Our target is a predicted zinc-dependent hydrolase from Deinococcus, or possibly one domain of it. The site we are looking at is a patch of neighboring helices and an adjoining loop, with nonpolar side chains and histidines set among charged residues.

Here is the target sequence: MGAGRELPEDYADILGVCDRLRQAQLTNAQTRWGSCTAGGVIRLHWALARAPREVAAYVSLHEAAHLLELNHSPRYWAHVTCHMPDHARWRGWLREHGPGLGRL

And here is the antibody Fv we start from: VH: EVQLVESGGGLVQPGGSLRLSCAASGFTLSKYPISWVRQAPGKGLEWVSVIGIFDNTYYADSVKGRFTISRHNSKNTLYLQMNSLRAEDTAVYYCARFYLLNEVWGQGTTVTVSS VL: DIVMTQSPSFLSASVGDRVTITCRASQGDSYNLAWYQQKPGKAPKLLIYANSALASGVPSRFSGSGSGTEFTLTISSLQPEDFATYYCQQYSSSGSVTFGQGTKLEIK

In silico complex, binder last:
Amino acid sequence: MGAGRELPEDYADILGVCDRLRQAQLTNAQTRWGSCTAGGVIRLHWALARAPREVAAYVSLHEAAHLLELNHSPRYWAHVTCHMPDHARWRGWLREHGPGLGRL
Amino acid sequence: EVQLVESGGGLVQPGGSLRLSCAASGFTLSKYPISWVRQAPGKGLEWVSVIGIFDNTYYADSVKGRFTISRHNSKNTLYLQMNSLRAEDTAVYYCARFYLLNEVWGQGTTVTVSS
Amino acid sequence: DIVMTQSPSFLSASVGDRVTITCRASQGDSYNLAWYQQKPGKAPKLLIYANSALASGVPSRFSGSGSGTEFTLTISSLQPEDFATYYCQQYSSSGSVTFGQGTKLEIK
């Protein structure tokens, strides 16, 4: 199962930036579903394991695209869109159902 | 070298069926969304269908219910099953990987639907 | 679904001319508009993505601009190899793809 760690590595491979991905980790941060540091550390919230695979993939792609584009520029979003054209659906799913994933 | 090669086009009567293939080489097809795009003679480009990396599929309204996109991962091949064909389905059919760093299109395969 | 309308549908121009083609979208996503060039018998070639970003290997005489629902492709000094049909393209939020109807560019 690649929902936690393997999905960021898969997207770094797809985006041609494996050399920029230093580490993929799980997090319990309550303020966001994922992060990417300038040093190439991607963190995904553990609760994504309870979400649809597409949602975990969306968060992984969202963070891995920062290995190409630091800012949420049009170029950044073009990369996200071409690899997951329906990403807005999964972002919407997180907005609606995300608060419930961390319970219990 | 990254490449897509379509095949399976031909002449078919209205109401008939045809299966197109798109063989990928130089990359793992299942790691990318792959689309079928068609172009009728003398007309513009029309997107037909896409399959995502989790086998989620989407179709243009003009083909919904008649066409099925699928993928065989061990053969690294994409398919388009076309049923209940109509004259307006006559076109060159391309498969395409819309990847901004290296976008790839096939050469196309021609489908003609005529009585 | 997004409807993409290009104007003009047909354009005749001379080598060296500055050419503009307009694309209007029925709904806007200002960061994922692309432009394609297609020559007869060939697959389309990506020119511009993300409204204005030049694709790899594309000559700098091509430029894109616009946001919201109005976009333009500009060729600053038309060359003989630029005779082709040009398409704008955008993704919908559902993941479907829409092309404009095309603009055929011919040299006088």
């Amino acid at each position: 199962m690649g929902a936690g760690r393997e999905l960021p590595e898969d997207y770094a491979d797809i985006l041609g930036v494996c050399d920029r991905l230093r580490q993929a980790q799980l997090t319990n941060a309550q303020t966001r579903w994922g992060s990417c540091t300038a040093g190439g550390v991607i963190r995904l919230h553990w609760a994504l394991a309870r979400a649809p695979r597409e949602v975990a993939a969306y968060v992984s792609l969202h963070e891995a695209a920062h290995l190409l584009e630091l800012n949420h520029s049009p170029r950044y979003w073009a990369h996200v869109t071409c690899h997951m054209p329906d990403h807005a659906r999964w972002r919407g799913w997180l907005r609606e159902h995300g608060p419930g994933l961390g319970r219990l | 070298e990254v490449q897509l090669v379509e095949s399976g086009g031909g002449l078919v009567q209205p109401g008939g069926s045809l299966r197109l293939s798109c063989a990928a080489s130089g990359f793992t097809l299942s790691k990318y969304p792959i689309s079928w795009v068609r172009q009728a003679p003398g007309k513009g480009l029309e997107w037909v269908s896409v399959i995502g990396i989790f086998d989620n599929t989407y179709y243009a309204d003009s083909v919904k219910g008649r066409f099925t996109i699928s993928r065989h991962n061990s053969k690294n091949t994409l398919y388009l099953q076309m049923n209940s064909l109509r004259a307006e389905d006559t076109a060159v059919y391309y498969c395409a990987r819309f990847y901004l760093l290296n976008e790839v299109w096939g050469q196309g395969t021609t489908v003609t639907v005529s009585s | 679904d997004i409807v993409m309308t290009q104007s003009p549908s047909f354009l005749s121009a001379s080598v060296g001319d500055r050419v503009t083609i307009t694309c209007r979208a029925s709904q806007g996503d200002s960061y994922n508009l692309a432009w394609y060039q297609q020559k007869p018998g060939k697959a389309p070639k990506l020119l511009i993505y993300a409204n204005s970003a030049l694709a790899s290997g594309v000559p700098s005489r091509f430029s894109g601009s616009g946001s919201g629902t109005e976009f333009t492709l500009t060729i600053s000094s038309l060359q003989p190899e630029d005779f082709a049909t040009y398409y704008c393209q955008q993704y919908s939020s559902s993941g479907s793809v829409t092309f404009g109807q095309g603009t055929k560019l011919e040299i006088k």

Everything I say about structures and binding outcomes comes from computed predictions, not measurements. I mark the antibody's heavy and light chains H: and L:, numbering each sequentially, and leave target residues unprefixed.

At the outset, the heavy-chain loops cover Ile14, Leu15, His79 and His83, and reach across to Arg53 and Asp86. The light chain lies along Pro74, Arg75 and Ala78. Each step mutates the best design so far, which I call the parent sequence.

## Step 1: Two hydroxyls and a glycine

The predicted outcome of H:Y58F, L:Y49F and L:G95V is a loss of binding, so we keep the parent sequence. There, H:Tyr58 hydrogen-bonds to Asp86 and L:Tyr49 to Arg75, and phenylalanine lacks the hydroxyl for such bonds. Valine also adds bulk near Pro85. Any of these could matter, but the variant has no reliable pose to inspect.

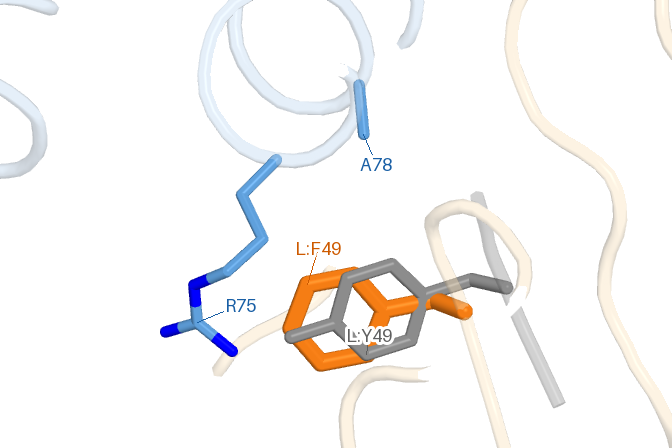
L:Y49F beside Arg75 and Ala78, with the old side chain gray, the new one orange and target residues blue. Each close-up shows one of several predicted models, with close polar atoms joined by dashes; the text follows the consensus of the predictions, so the two can differ.

## Step 2: Along CDR-L3

The model says L:S93L with L:G95D greatly weakens the interface, and we drop both. The original residues only graze Pro85 and Asp86, and the variant cannot be placed with confidence. Perhaps the new aspartate repels Asp86, or the loop needs glycine's flexibility.

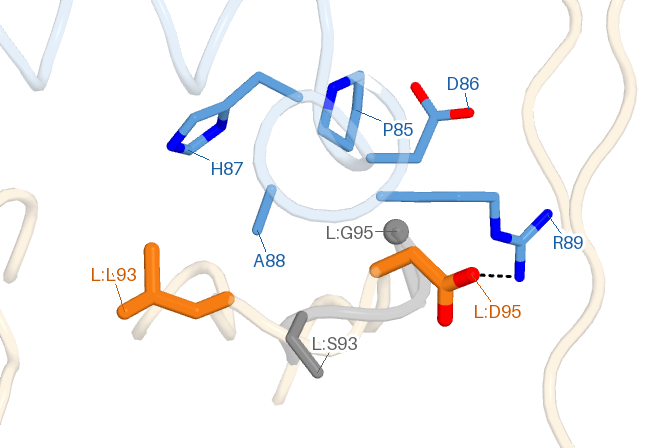
L:G95D and L:S93L with the target stretch from Pro85 to Arg89.

## Step 3: Two aromatic rings

If you make H:G52Y and L:V97W, predicted binding goes up. Neither original residue has a steady contact. Now H:Tyr52, in CDR-H2, rests on Pro85, while L:Trp97, in CDR-L3, brushes Cys82. Aromatic rings pack well against proline, which may help offset the hydrogen bonds that H:Asn56 and H:Tyr58 lose to Asp86. We carry both mutations forward.

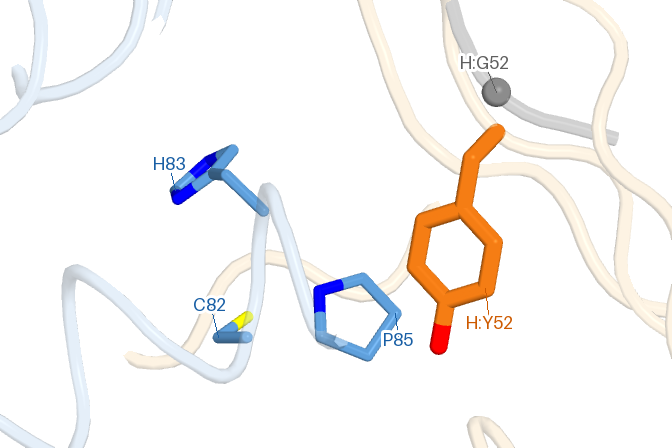
H:G52Y with Cys82, His83 and Pro85.

## Step 4: Phenylalanine in CDR-L3

With L:S93F, the computed outcome is no real change in binding. Serine skims Thr81 and Pro85, whereas phenylalanine finds no lasting partner. L:Asn32 picks up a hydrogen bond to Thr81 without evident benefit, and the parent sequence stands.

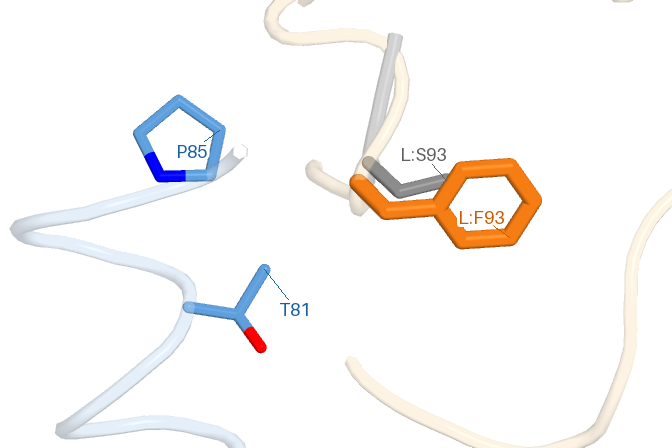
L:S93F with Thr81 and Pro85.

## Step 5: The CDR-L2 alanines

According to the model, L:A50F, L:A53Y and L:S93R weaken the interface severely. Both alanines sit against Arg75 in the parent sequence, so there may be no room for rings. That is an inference, since the variant has no dependable pose and also adds a charge in CDR-L3. We keep none of them.

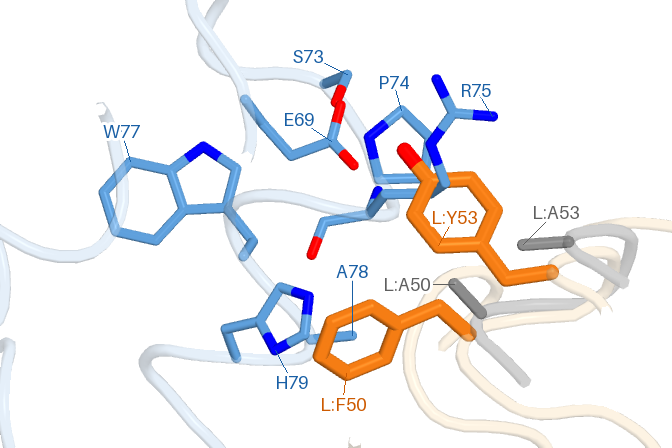
L:A50F and L:A53Y laid onto the parent's pose, near Pro74, Arg75 and Ala78.

## Step 6: The CDR-H1 proline

Make H:P33Y alone, and predicted binding falls sharply. Proline lies against His83 and constrains the loop's backbone. With tyrosine, no convincing complex emerges, possibly because the ring is too large or the loop changes shape. Proline stays.

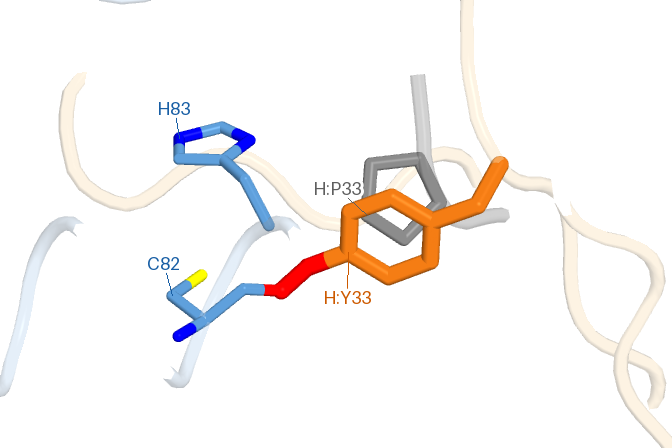
H:P33Y with Cys82 and His83.

## Step 7: Three tyrosines

The expected outcome of H:Y99L, L:Y31R and L:Y49E is a large loss of binding, so we discard them. H:Tyr99, in CDR-H3, had packed against Ile14, Leu15 and His83 and hydrogen-bonded to the Leu15 backbone. L:Tyr31 had covered Pro74 and Trp77, and L:Tyr49 had leaned on Arg75. Stripping away so much aromatic surface plausibly explains why the variant finds no trustworthy placement.

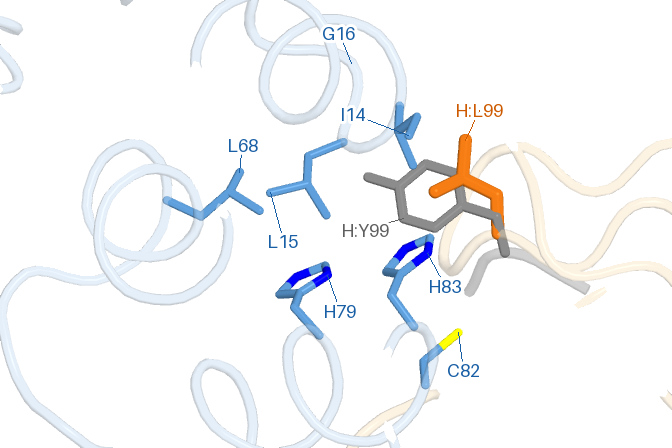
H:Y99L with Ile14, Leu15, His79 and His83.

## Step 8: A charge in CDR-H2

The model says H:I53R strengthens the interface greatly. Isoleucine simply rested on Tyr11. Arginine's long side chain keeps that packing and adds a salt bridge to Asp10, which H:Lys31 now contacts too. H:Tyr99 also regains a hydrogen bond to the Ile14 backbone. This lone mutation earns the credit, probably through charge pairing, and joins the parent sequence.

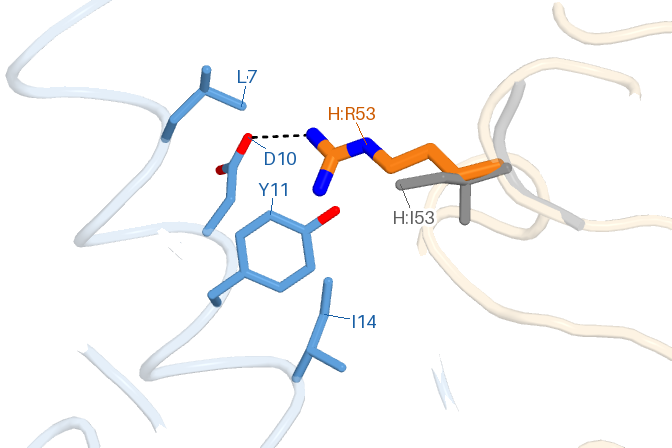
H:I53R with Leu7, Asp10, Tyr11 and Ile14.

## Step 9: A charge reversal and a glutamine

If you make H:K31E and L:Y49Q, modelled binding drops a long way. H:Lys31 had a salt bridge to Asp10. Glutamate pairs with Arg5 instead, and H:Arg53 loses its own bridge to Asp10, suggesting that this acidic patch prefers positive neighbors. Glutamine also gives up the framework tyrosine's faint contacts around Arg75, so the blame may be shared. We keep neither.

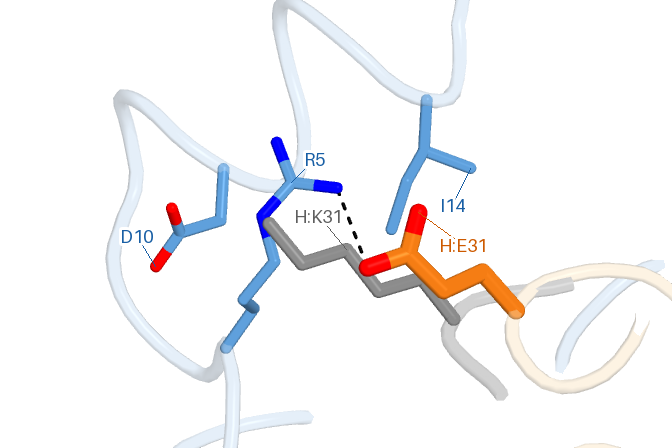
H:K31E with Arg5, Asp10 and Ile14.

## Step 10: Larger side chains in three loops

For H:P33I, L:Y31W and L:A50L, the predicted outcome is a heavy loss of binding. H:Ile33 still meets His83 and L:Leu50 still meets Arg75, but L:Trp31 trades Pro74 and Trp77 for Ala78, Thr81 and Cys82. Meanwhile H:Leu100 leaves Ala78, H:Leu101 leaves Leu68 and His79, and H:Arg53 approaches the target's like-charged Arg53. The extra bulk seems to disturb the wider fit, and we return to the parent sequence.

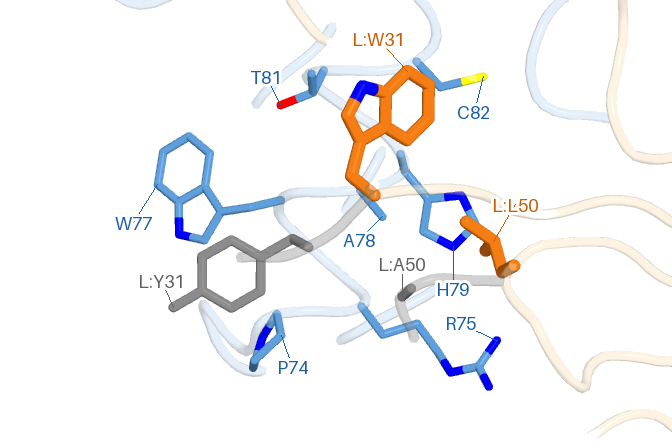
L:Y31W and L:A50L with Pro74, Arg75, Trp77, Ala78, Thr81 and Cys82.

## Step 11: Two leucines and a serine

The model says H:L100I, H:L101Y and L:S93G leave the interface about as strong as before. H:Ile100 retains Ala78 and Cys82 but not His79, while H:Tyr101 retains His79 but not Leu68. L:Gly93 is as peripheral as the serine was. This part of CDR-H3 appears to tolerate other large, mostly nonpolar residues, but the parent sequence stays.

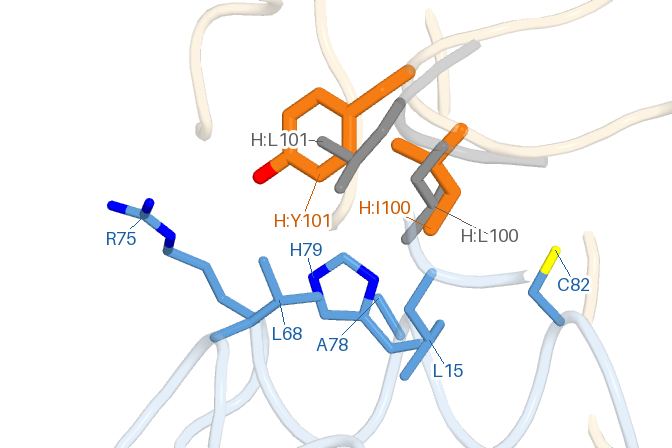
H:L100I and H:L101Y with Leu68, Ala78, His79 and Cys82.

## Step 12: Aromatic positions on both chains

Make H:Y32D, H:F54Y and L:Y49L, and expected binding goes down steeply, so we set them aside. H:Tyr32 had covered Ile14, an unlikely partner for aspartate. H:Phe54 had nestled among Arg53, Glu54, Ala57 and Met84, where a hydroxyl may be awkward, and L:Tyr49 had made only glancing contact. Without a reliable pose, these explanations remain tentative.

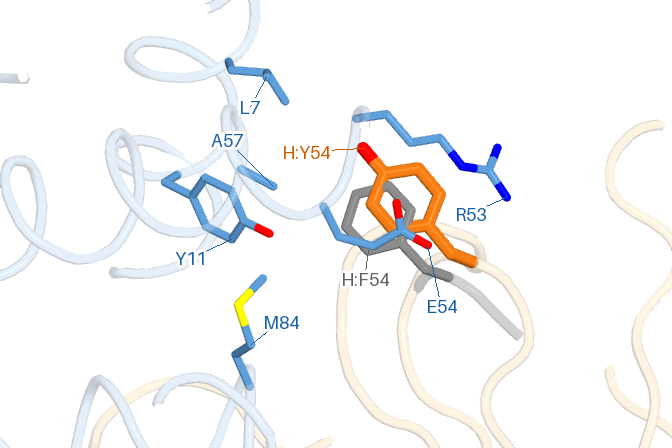
H:F54Y laid onto the parent's pose, with Arg53, Glu54, Ala57 and Met84.

## Step 13: Three positions at the rim

The computed outcome of H:N102R, L:S52D and L:S93Y is a gain in binding, and all three go forward. H:Asn102 had no steady partner, but arginine reaches Gly16 and hydrogen-bonds to the backbone of Asp13 and Ile14. Carbonyls exposed near a helix's end suit a positive donor like this. H:Tyr99, in turn, leaves Ile14 and hydrogen-bonds to His79.

L:Asp52 newly grazes Arg75, and L:Tyr93 holds no contact. The arginine looks like the main contributor, although no variant isolates it.

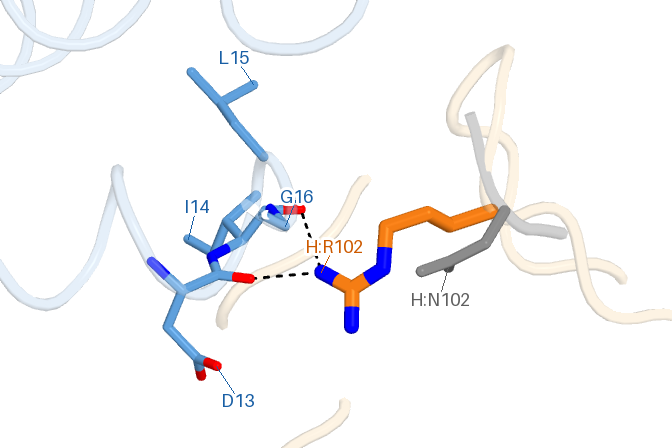
H:N102R with Asp13, Ile14, Leu15 and Gly16.

## Step 14: Serine in CDR-H2

In the model, H:Y52S weakens the interface drastically. Tyrosine had spanned His83 and Pro85, whereas serine just reaches Asp86. The antibody shifts, H:Lys31 loses its bridge to Asp10, and both it and H:Tyr32 come off Ile14. The ring apparently anchors the whole pose, and we keep it.

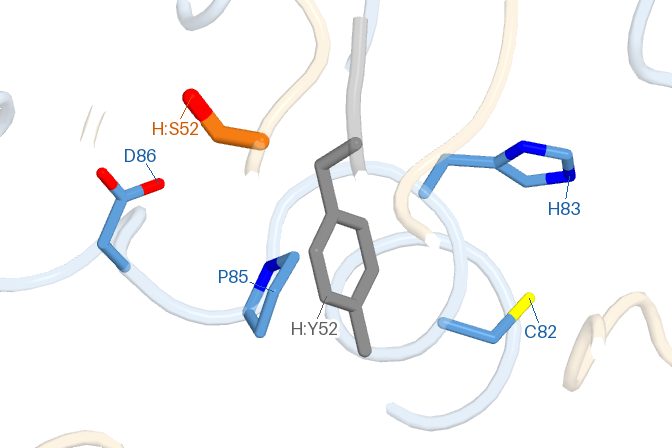
H:Y52S with Cys82, His83, Pro85 and Asp86.

## Step 15: More polar side chains

If you make H:F54Y, H:Y99K and L:Y49T, predicted binding plunges. H:Tyr54 keeps most of phenylalanine's neighbors, and L:Thr49 loses only a faint touch on His79. H:Lys99, however, gives up the ring's packing on Leu15, His79 and His83 and its hydrogen bond, while H:Arg102 loses its backbone bonds. That points toward the lysine without proving it. The parent sequence stands.

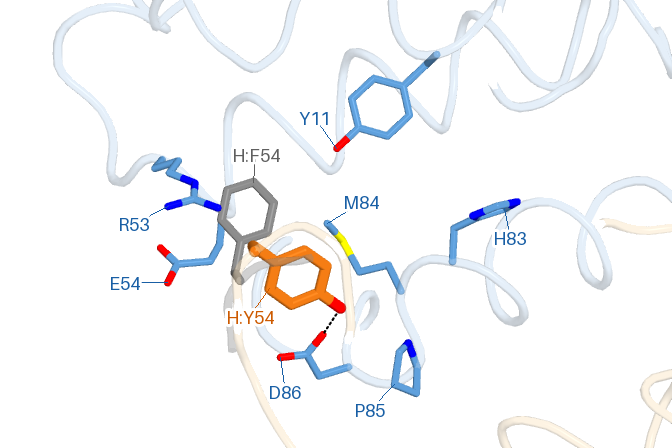
H:F54Y with Tyr11, Arg53, Glu54 and Met84.

## What this target wants

The best design is the one from step 13, predicted to bind far better than our start. It carries H:G52Y, H:I53R, H:N102R, L:S52D, L:S93Y and L:V97W.

Here is its sequence: VH: EVQLVESGGGLVQPGGSLRLSCAASGFTLSKYPISWVRQAPGKGLEWVSVIYRFDNTYYADSVKGRFTISRHNSKNTLYLQMNSLRAEDTAVYYCARFYLLREVWGQGTTVTVSS VL: DIVMTQSPSFLSASVGDRVTITCRASQGDSYNLAWYQQKPGKAPKLLIYANDALASGVPSRFSGSGSGTEFTLTISSLQPEDFATYYCQQYSYSGSWTFGQGTKLEIK

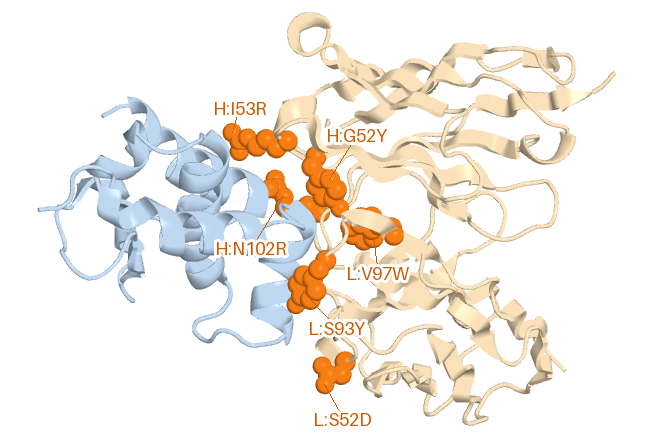
The final complex, with the target pale blue, the antibody pale orange and side chains that differ from the start as orange spheres.

The predictions favor an interface carried by the heavy chain. Single mutations give the clearest support for three residues: aromatic H:Tyr52 over His83 and Pro85, long and positive H:Arg53 across Tyr11 to Asp10, and compact H:Pro33 in CDR-H1.

Grouped mutations suggest keeping H:Lys31 positive beside Asp10, H:Arg102 donating to the backbone of Asp13 and Ile14, and rings at H:Tyr32, H:Phe54 and H:Tyr99. H:Leu100 and H:Leu101 supply nonpolar packing on Ala78 and His79, with some latitude in shape. On the light chain, L:Trp97 covers Cys82, while position 93 seems to contribute little.

The predictions argue against bulk at L:Ala50 and L:Ala53, acids facing Asp10 or Asp86, and charges in place of the packing rings. Every variant replacing L:Tyr49 also fares worse, but as with those other cautions, the change never comes alone.